Student: The target is bacterial ribosome-binding factor A: MSFDRNKRISEEIKKIVSELIQKEIKDPRIPPFTSVTEVTTTKDHRYCNIYISFLDDGVDAEEALKGLNNAKGYIRREIGAQIKLHYTPEPVFKVDASMKNAMHLEKVIRELDIKQDSDEAKDEENDDEK

The starting design is a 78-residue minibinder: DIIEEIIEGLERLEKQIRDILDMIRFYKKEAEKSKSEEEKEEIEKKLKKAKKIFRRKKRRFIRLKRRLIKIIKRSSNQ

In silico complex, binder last:
Amino acid sequence: MSFDRNKRISEEIKKIVSELIQKEIKDPRIPPFTSVTEVTTTKDHRYCNIYISFLDDGVDAEEALKGLNNAKGYIRREIGAQIKLHYTPEPVFKVDASMKNAMHLEKVIRELDIKQDSDEAKDEENDDEK
Amino acid sequence: DIIEEIIEGLERLEKQIRDILDMIRFYKKEAEKSKSEEEKEEIEKKLKKAKKIFRRKKRRFIRLKRRLIKIIKRSSNQ
């Protein structure tokens, strides 16, 4: 069955695209805290859906997609070069609904109103002032 | 189901925390490599922002986890 192969290809694409976005692509429309959350590849391997989320608030998702689409050819070329596929899937960038889920989760947390004990947890670079 | 929503939220937050920690490590390395003061200042600004994002997400994770534990304890006491 090709299910495991398709999943493996998608995981490889996820790694490659994540590194390209973080390290190689310099388009200013792409925010610095952009994450690839999931990759799915069609059964015929012609397309790979690359789901994007933004870890920071207030990101212009439309501008980010423009930057990613401008780099689409470069990204596809790098995928093909690194995985050595007979046919390289064409990237299709989509915004992950988890941005809205993150806002929903924050609302759920506030409505549940658990104690603020977590504000005392220290990290190494914590800011003792707000 | 509220419990299921909370568990899914914890899983998403954990992934986001791992991603932002990786970005912090990346920016620390880039700041060490930078030879331009303008480039270094921009990288350090991103690093500072990444650390703020990390602290916010970690607080949300801890709060949500504690709430889940309370809900589970109330359910098991029935």
């Amino acid at each position: 069955m090709s299910f495991d192969r398709n999943k493996r290809i998608s995981e490889e694409i996820k790694k490659i695209v994540s590194e390209l976005i973080q390290k190689e692509i310099k388009d200013p429309r792409i925010p610095p805290f952009t994450s690839v959350t999931e990759v799915t590849t069609t059964k015929d391997h012609r397309y790979c859906n690359i789901y994007i989320s933004f870890l920071d608030d207030g990101v212009d998702a439309e501008e980010a997609l423009k930057g990613l689409n401008n780099a689409k050819g470069y990204i596809r070329r790098e995928i093909g070069a690194q995985i050595k596929l007979h046919y390289t899937p064409e990237p299709v960038f989509k915004v992950d609904a988890s941005m809205k889920n993150a806002m929903h989760l924050e609302k759920v947390i506030r409505e549940l109103d658990i104690k603020q004990d977590s504000d005392e947890a220290k990290d190494e670079e914590n800011d003792d002032e707000k | 189901d509220i419990i299921e929503e909370i568990i899914e939220g914890l899983e998403r937050l954990e992934k986001q925390i791992r991603d932002i920690l990786d970005m912090i490590r990346f920016y620390k390395k880039e700041a060490e490599k930078s030879k331009s003061e303008e480039e270094k200042e921009e990288i350090e600004k991103k690093l500072k922002k990444a650390k703020k994002i990390f602290r916010r997400k970690k607080r949300r994770f801890i709060r949500l986890k504690r709430r889940l534990i309370k809900i589970i304890k109330r359910s098991s006491n029935q």

How does it sit on the target?

Tutor: Every structure and outcome here is computed; none is measured. Two binder helices face the target. I20, M23 and I53 gather around the target's F33 and L55, with Y27 and A50 also against F33. Among the polar links, D19 hydrogen-bonds to target S35, while K49, R56 and R60 form salt bridges with target D56, D57 and E106, respectively.

Student: Suppose the first round introduces Y27→L/A50→L/R60→Y. What happens to binding?

Tutor: Predicted binding drops sharply, so the start remains our working design. The changes replace two residues touching target F33 and remove the charge paired with target E106. The variant cannot be placed reliably, so its contacts cannot tell us which matters.

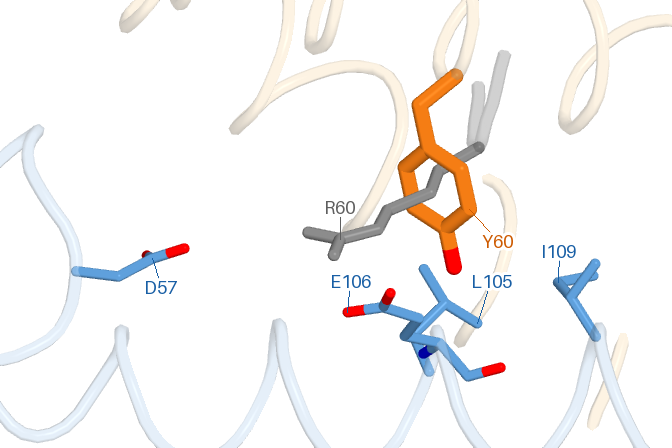
R60→Y near target D57, L105, E106 and I109, with the old side chain gray, the new one orange and target residues blue. Here and below, any dashes link polar atoms that lie close in one sampled model; some don't hold up in repeat predictions, and the text doesn't count them.

Student: Which way does affinity move with Y27→F/I53→L?

Tutor: Far downward, in the prediction. Y27 loses its hydroxyl, and I53, which rests against target F33, L55 and D56, changes its branching. Again no dependable pose emerges. This patch may be sensitive even to conservative changes.

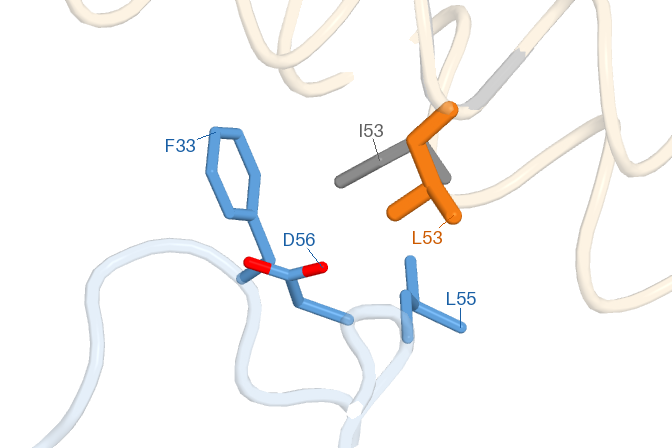
I53→L, with the variant laid onto the earlier design's pose, beside target F33, L55 and D56.

Student: Does A50→G/R63→F enhance affinity over the working design?

Tutor: Yes, predicted affinity improves, and both changes are kept. R63 only grazes target S118, whereas F63 lies against target I109, a plausible hydrophobic gain. However, G50 nearly lets go of target F33, the pose shifts, and K57 gains a salt bridge to target D57, so the ring cannot take sole credit.

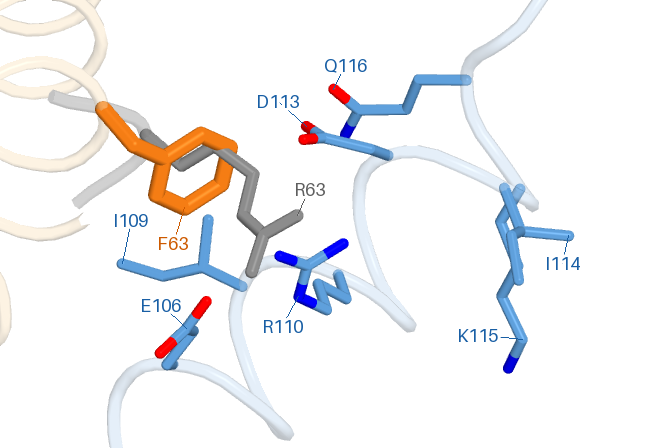
R63→F among target residues including E106, I109, R110 and D113.

Student: What affinity change is expected for G9→L?

Tutor: An increase, and L9 joins the working design. Glycine makes no lasting contact, while leucine reaches target M99 and A102. This lone change probably helps by covering nonpolar surface on the target helix; leucine also generally favors a helix more than glycine does.

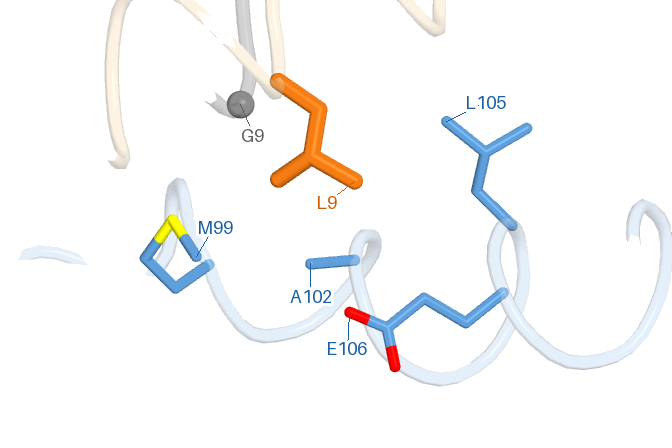
G9→L facing target M99, A102, L105 and E106.

Student: Would Q16→I/M23→Y/G50→L bind more weakly or more strongly?

Tutor: More weakly, by prediction, so it is dropped. I16 adds target T37 and M99 to its L55 contact, and L50 regains target F33. Y23 keeps target F33 but trades S35 and L55 for Q22 and a hydrogen bond to the T34 backbone. Binder I20 loses target F33, so the bulkier residues may disturb the existing fit.

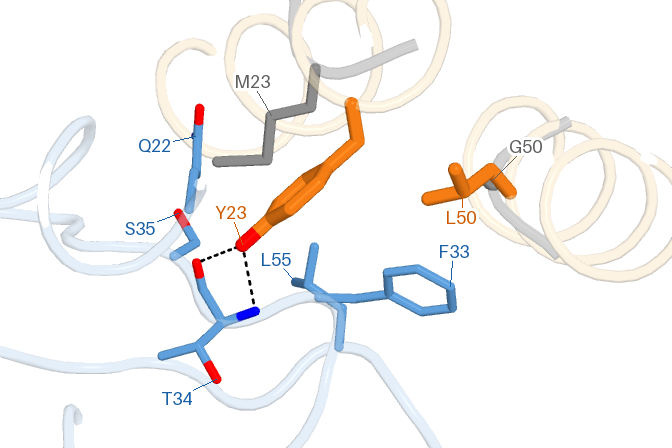
M23→Y and G50→L around target Q22, F33, T34, S35 and L55.

Student: What happens to binding with E5→P/F63→Y?

Tutor: It is predicted to stay put, and the working design stands. Y63 keeps the ring's contacts with target I109 and R110 and adds a hydrogen bond to target D113, while position 5 largely loses target L105. A gain and a loss might cancel.

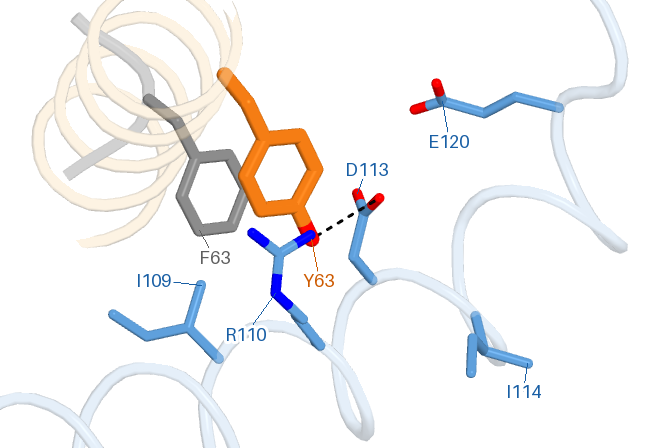
F63→Y near target I109, R110, D113, I114 and E120.

Student: Where does affinity move with R12→L/R59→H/R60→H?

Tutor: Essentially nowhere, as modelled, so none is kept. L12 touches target S98 and M99 as arginine does, and position 59 stays out of contact. H60 replaces salt bridges to target D57 and E106 with packing and a hydrogen bond to E106, suggesting those bridges are replaceable.

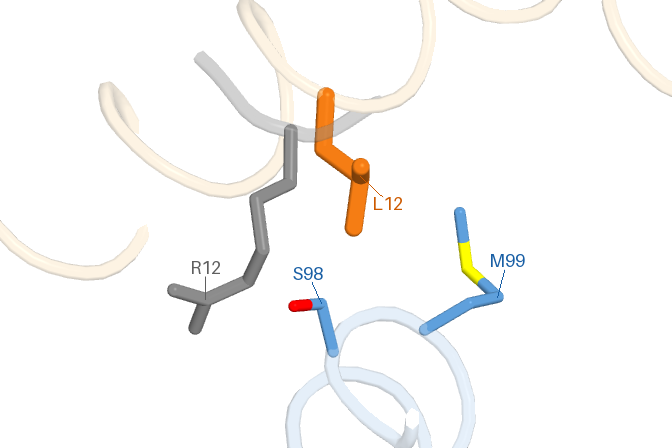
R12→L beside target S98 and M99.

Student: Does F26→Y enhance affinity?

Tutor: No, predicted affinity is comparable, and this round leaves F26 in place. Either ring lies against target Q22 and K23, and the hydroxyl finds no new partner.

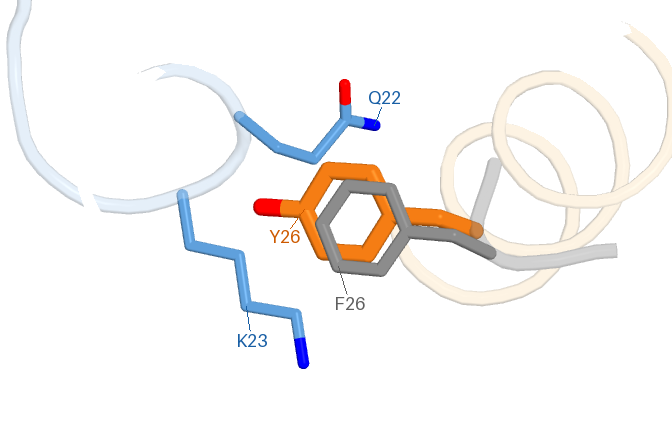
F26→Y beside target Q22 and K23.

Student: What is the expected affinity change for E5→I/R67→Y?

Tutor: None to speak of, so neither is adopted. I5 still touches target L105. Y67 stays against target I109 and D113 but gives up the salt bridge to D113. Binder K70 picks that up, perhaps compensating.

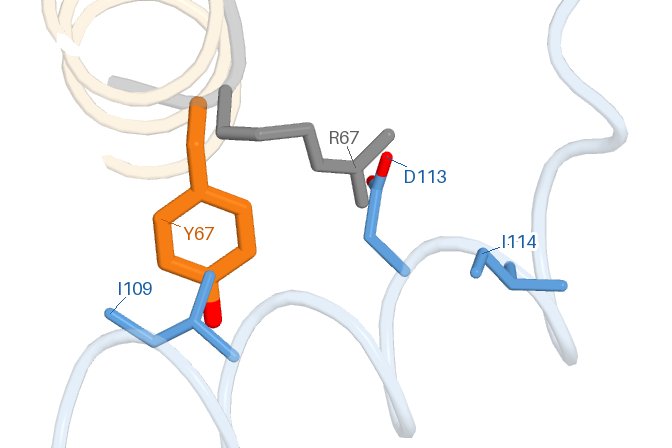
R67→Y near target I109, D113 and I114.

Student: Would F26→Y/K35→S be weaker or stronger?

Tutor: Probably neither; the predictions are roughly equal, and the working design stands. The ring again meets target Q22 and K23, while loop position 35 has no stable target contact either way.

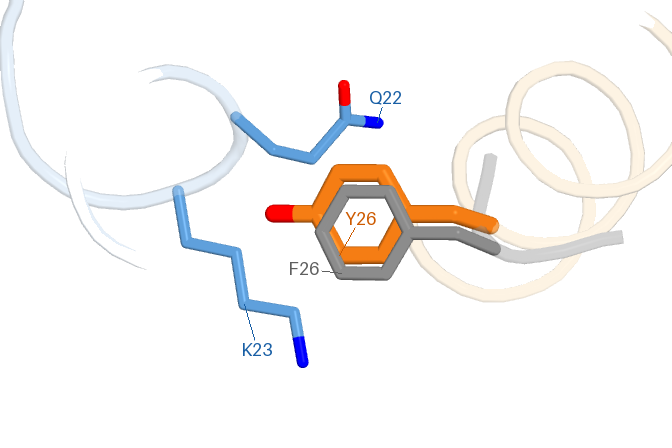
F26→Y with target Q22 and K23.

Student: If K70→R goes in, what happens to binding?

Tutor: Computed binding holds level, so K70 stays. Arginine forms a salt bridge to target D113 where lysine has no steady partner. Binder R67 already pairs with D113, so a second charge may add little.

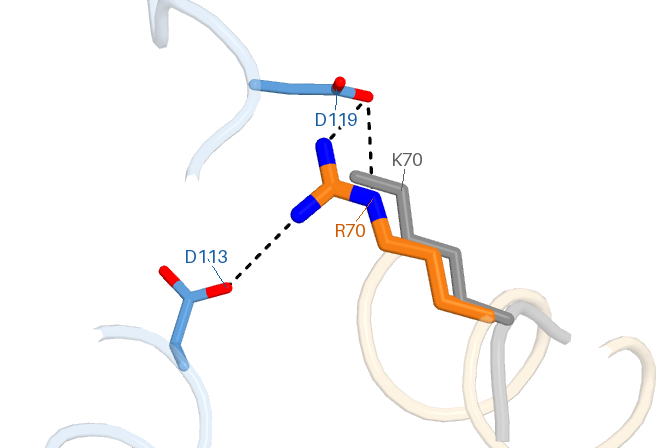
K70→R near target D113 and D119.

Student: Which direction does affinity take with E5→K/D19→N/R74→S?

Tutor: Downward, the prediction says, and the variant is set aside. N19 loses the hydrogen bond to target S35, possibly because a neutral amide is a weaker acceptor than a carboxylate. But K5 also slips from target L105, as does binder I2, so the cause is unresolved. Position 74 stays out of contact.

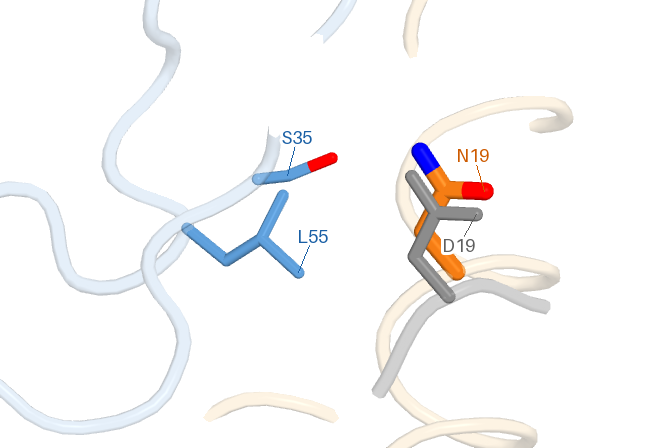
D19→N beside target S35 and L55.

Student: Does Q16→V/F26→Y/K57→N show enhanced affinity?

Tutor: Yes, enhanced in the model, and all three carry forward. V16 offers target L55 a small nonpolar neighbor in place of a polar one, and Y26 keeps the ring's contacts. N57 gives up lysine's links to target L55 and D57 and only brushes M99, while binder R56 pairs with D57. Since F26→Y alone is neutral, the benefit probably involves position 16, 57 or both.

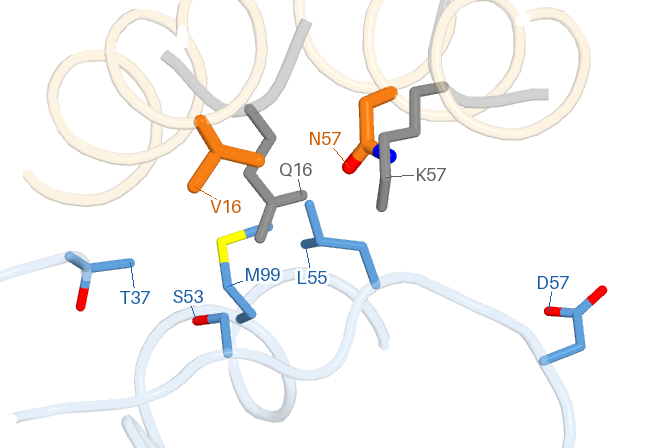
Q16→V and K57→N near target T37, S53, L55, D57 and M99.

Student: What should we expect from L13→A/K49→A/K73→L?

Tutor: A predicted decrease in affinity, so none is kept. A49 loses the salt bridge to target D56 and most of the packing against it and F33, a plausible cause. A13 also loses a faint contact with target M99, while position 73 remains unengaged.

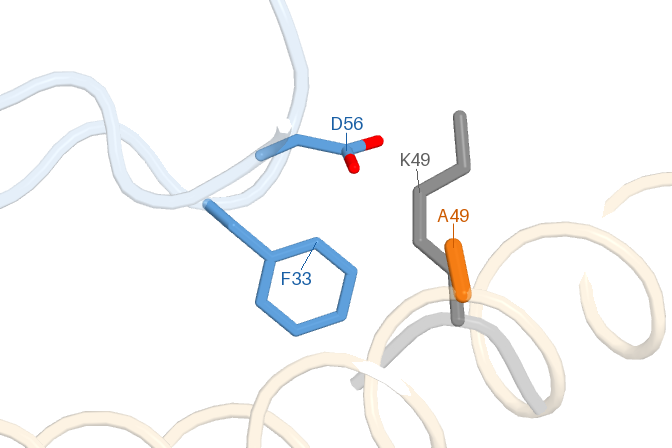
K49→A beside target F33 and D56.

Student: Would Y27→Q/K46→I bind more weakly or more strongly?

Tutor: More weakly, as computed, leaving the working design unchanged. I46 gains packing on target P32 and F33, but Q27 and K49 both lose F33. The new contact apparently cannot replace the old arrangement.

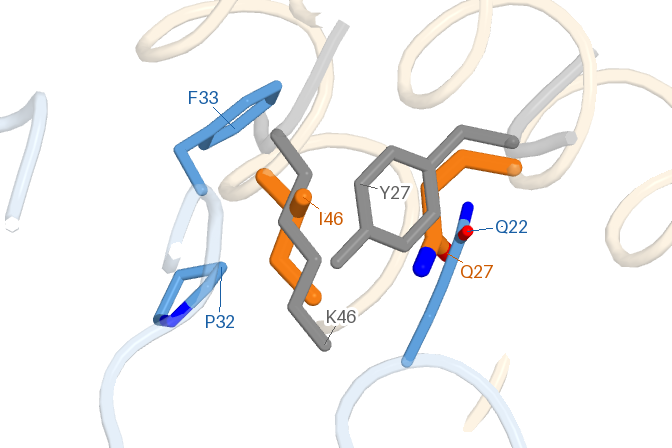
K46→I and Y27→Q around target Q22, P32 and F33.

Student: Suppose we introduce R12→F. What happens to binding?

Tutor: Predicted binding increases, and F12 is kept. By now R12 has salt bridges to target E38 and D96 and a hydrogen bond to S98. Phenylalanine gives these up and lies across target T37, D96, S98 and M99. Leucine brings no gain in its earlier combination, so the broad ring may matter beyond hydrophobicity alone.

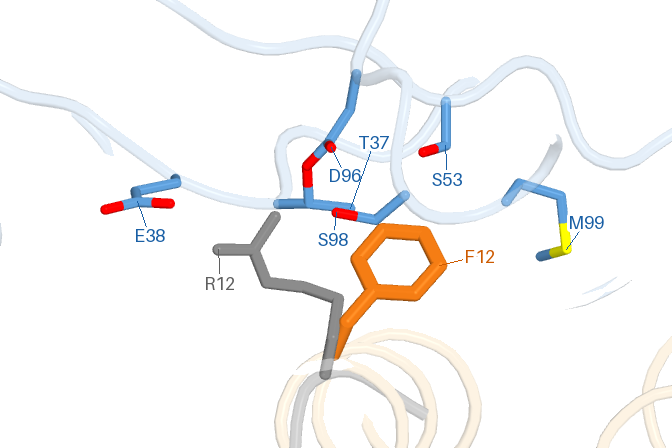
R12→F among target T37, E38, S53, D96, S98 and M99.

Student: Which design comes out best overall?

Tutor: The one carrying G9→L/R12→F/Q16→V/F26→Y/A50→G/K57→N/R63→F, predicted to be far better than the start, with a confidently modelled interface: DIIEEIIELLEFLEKVIRDILDMIRYYKKEAEKSKSEEEKEEIEKKLKKGKKIFRRNKRRFIFLKRRLIKIIKRSSNQ

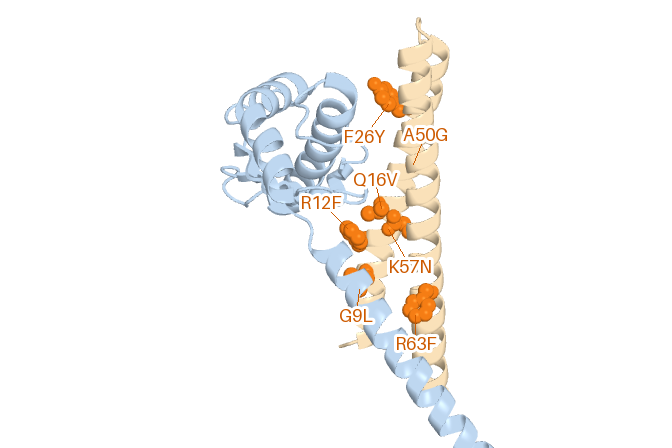
The final complex, with the target pale blue, the binder pale orange and side chains that differ from the start as orange spheres.

Student: What does this target want from a binder?

Tutor: The predictions favor nonpolar coverage of the target helix beginning at S98. Leucine at binder position 9 and phenylalanine at 12 have the clearest support, since each helps alone. F63 against target I109 and V16 against target L55 belong to favorable combinations.

They also favor preserving the fit around target F33 and L55: nonpolar I20, M23 and I53, aromatic Y27, and K49 paired with target D56, with D19 accepting a hydrogen bond from target S35. Every variant that alters 19, 23, 27, 49 or 53 fares worse, though always with other changes present. Avoid reshaping that patch, and expect little from extra polar links to target D113.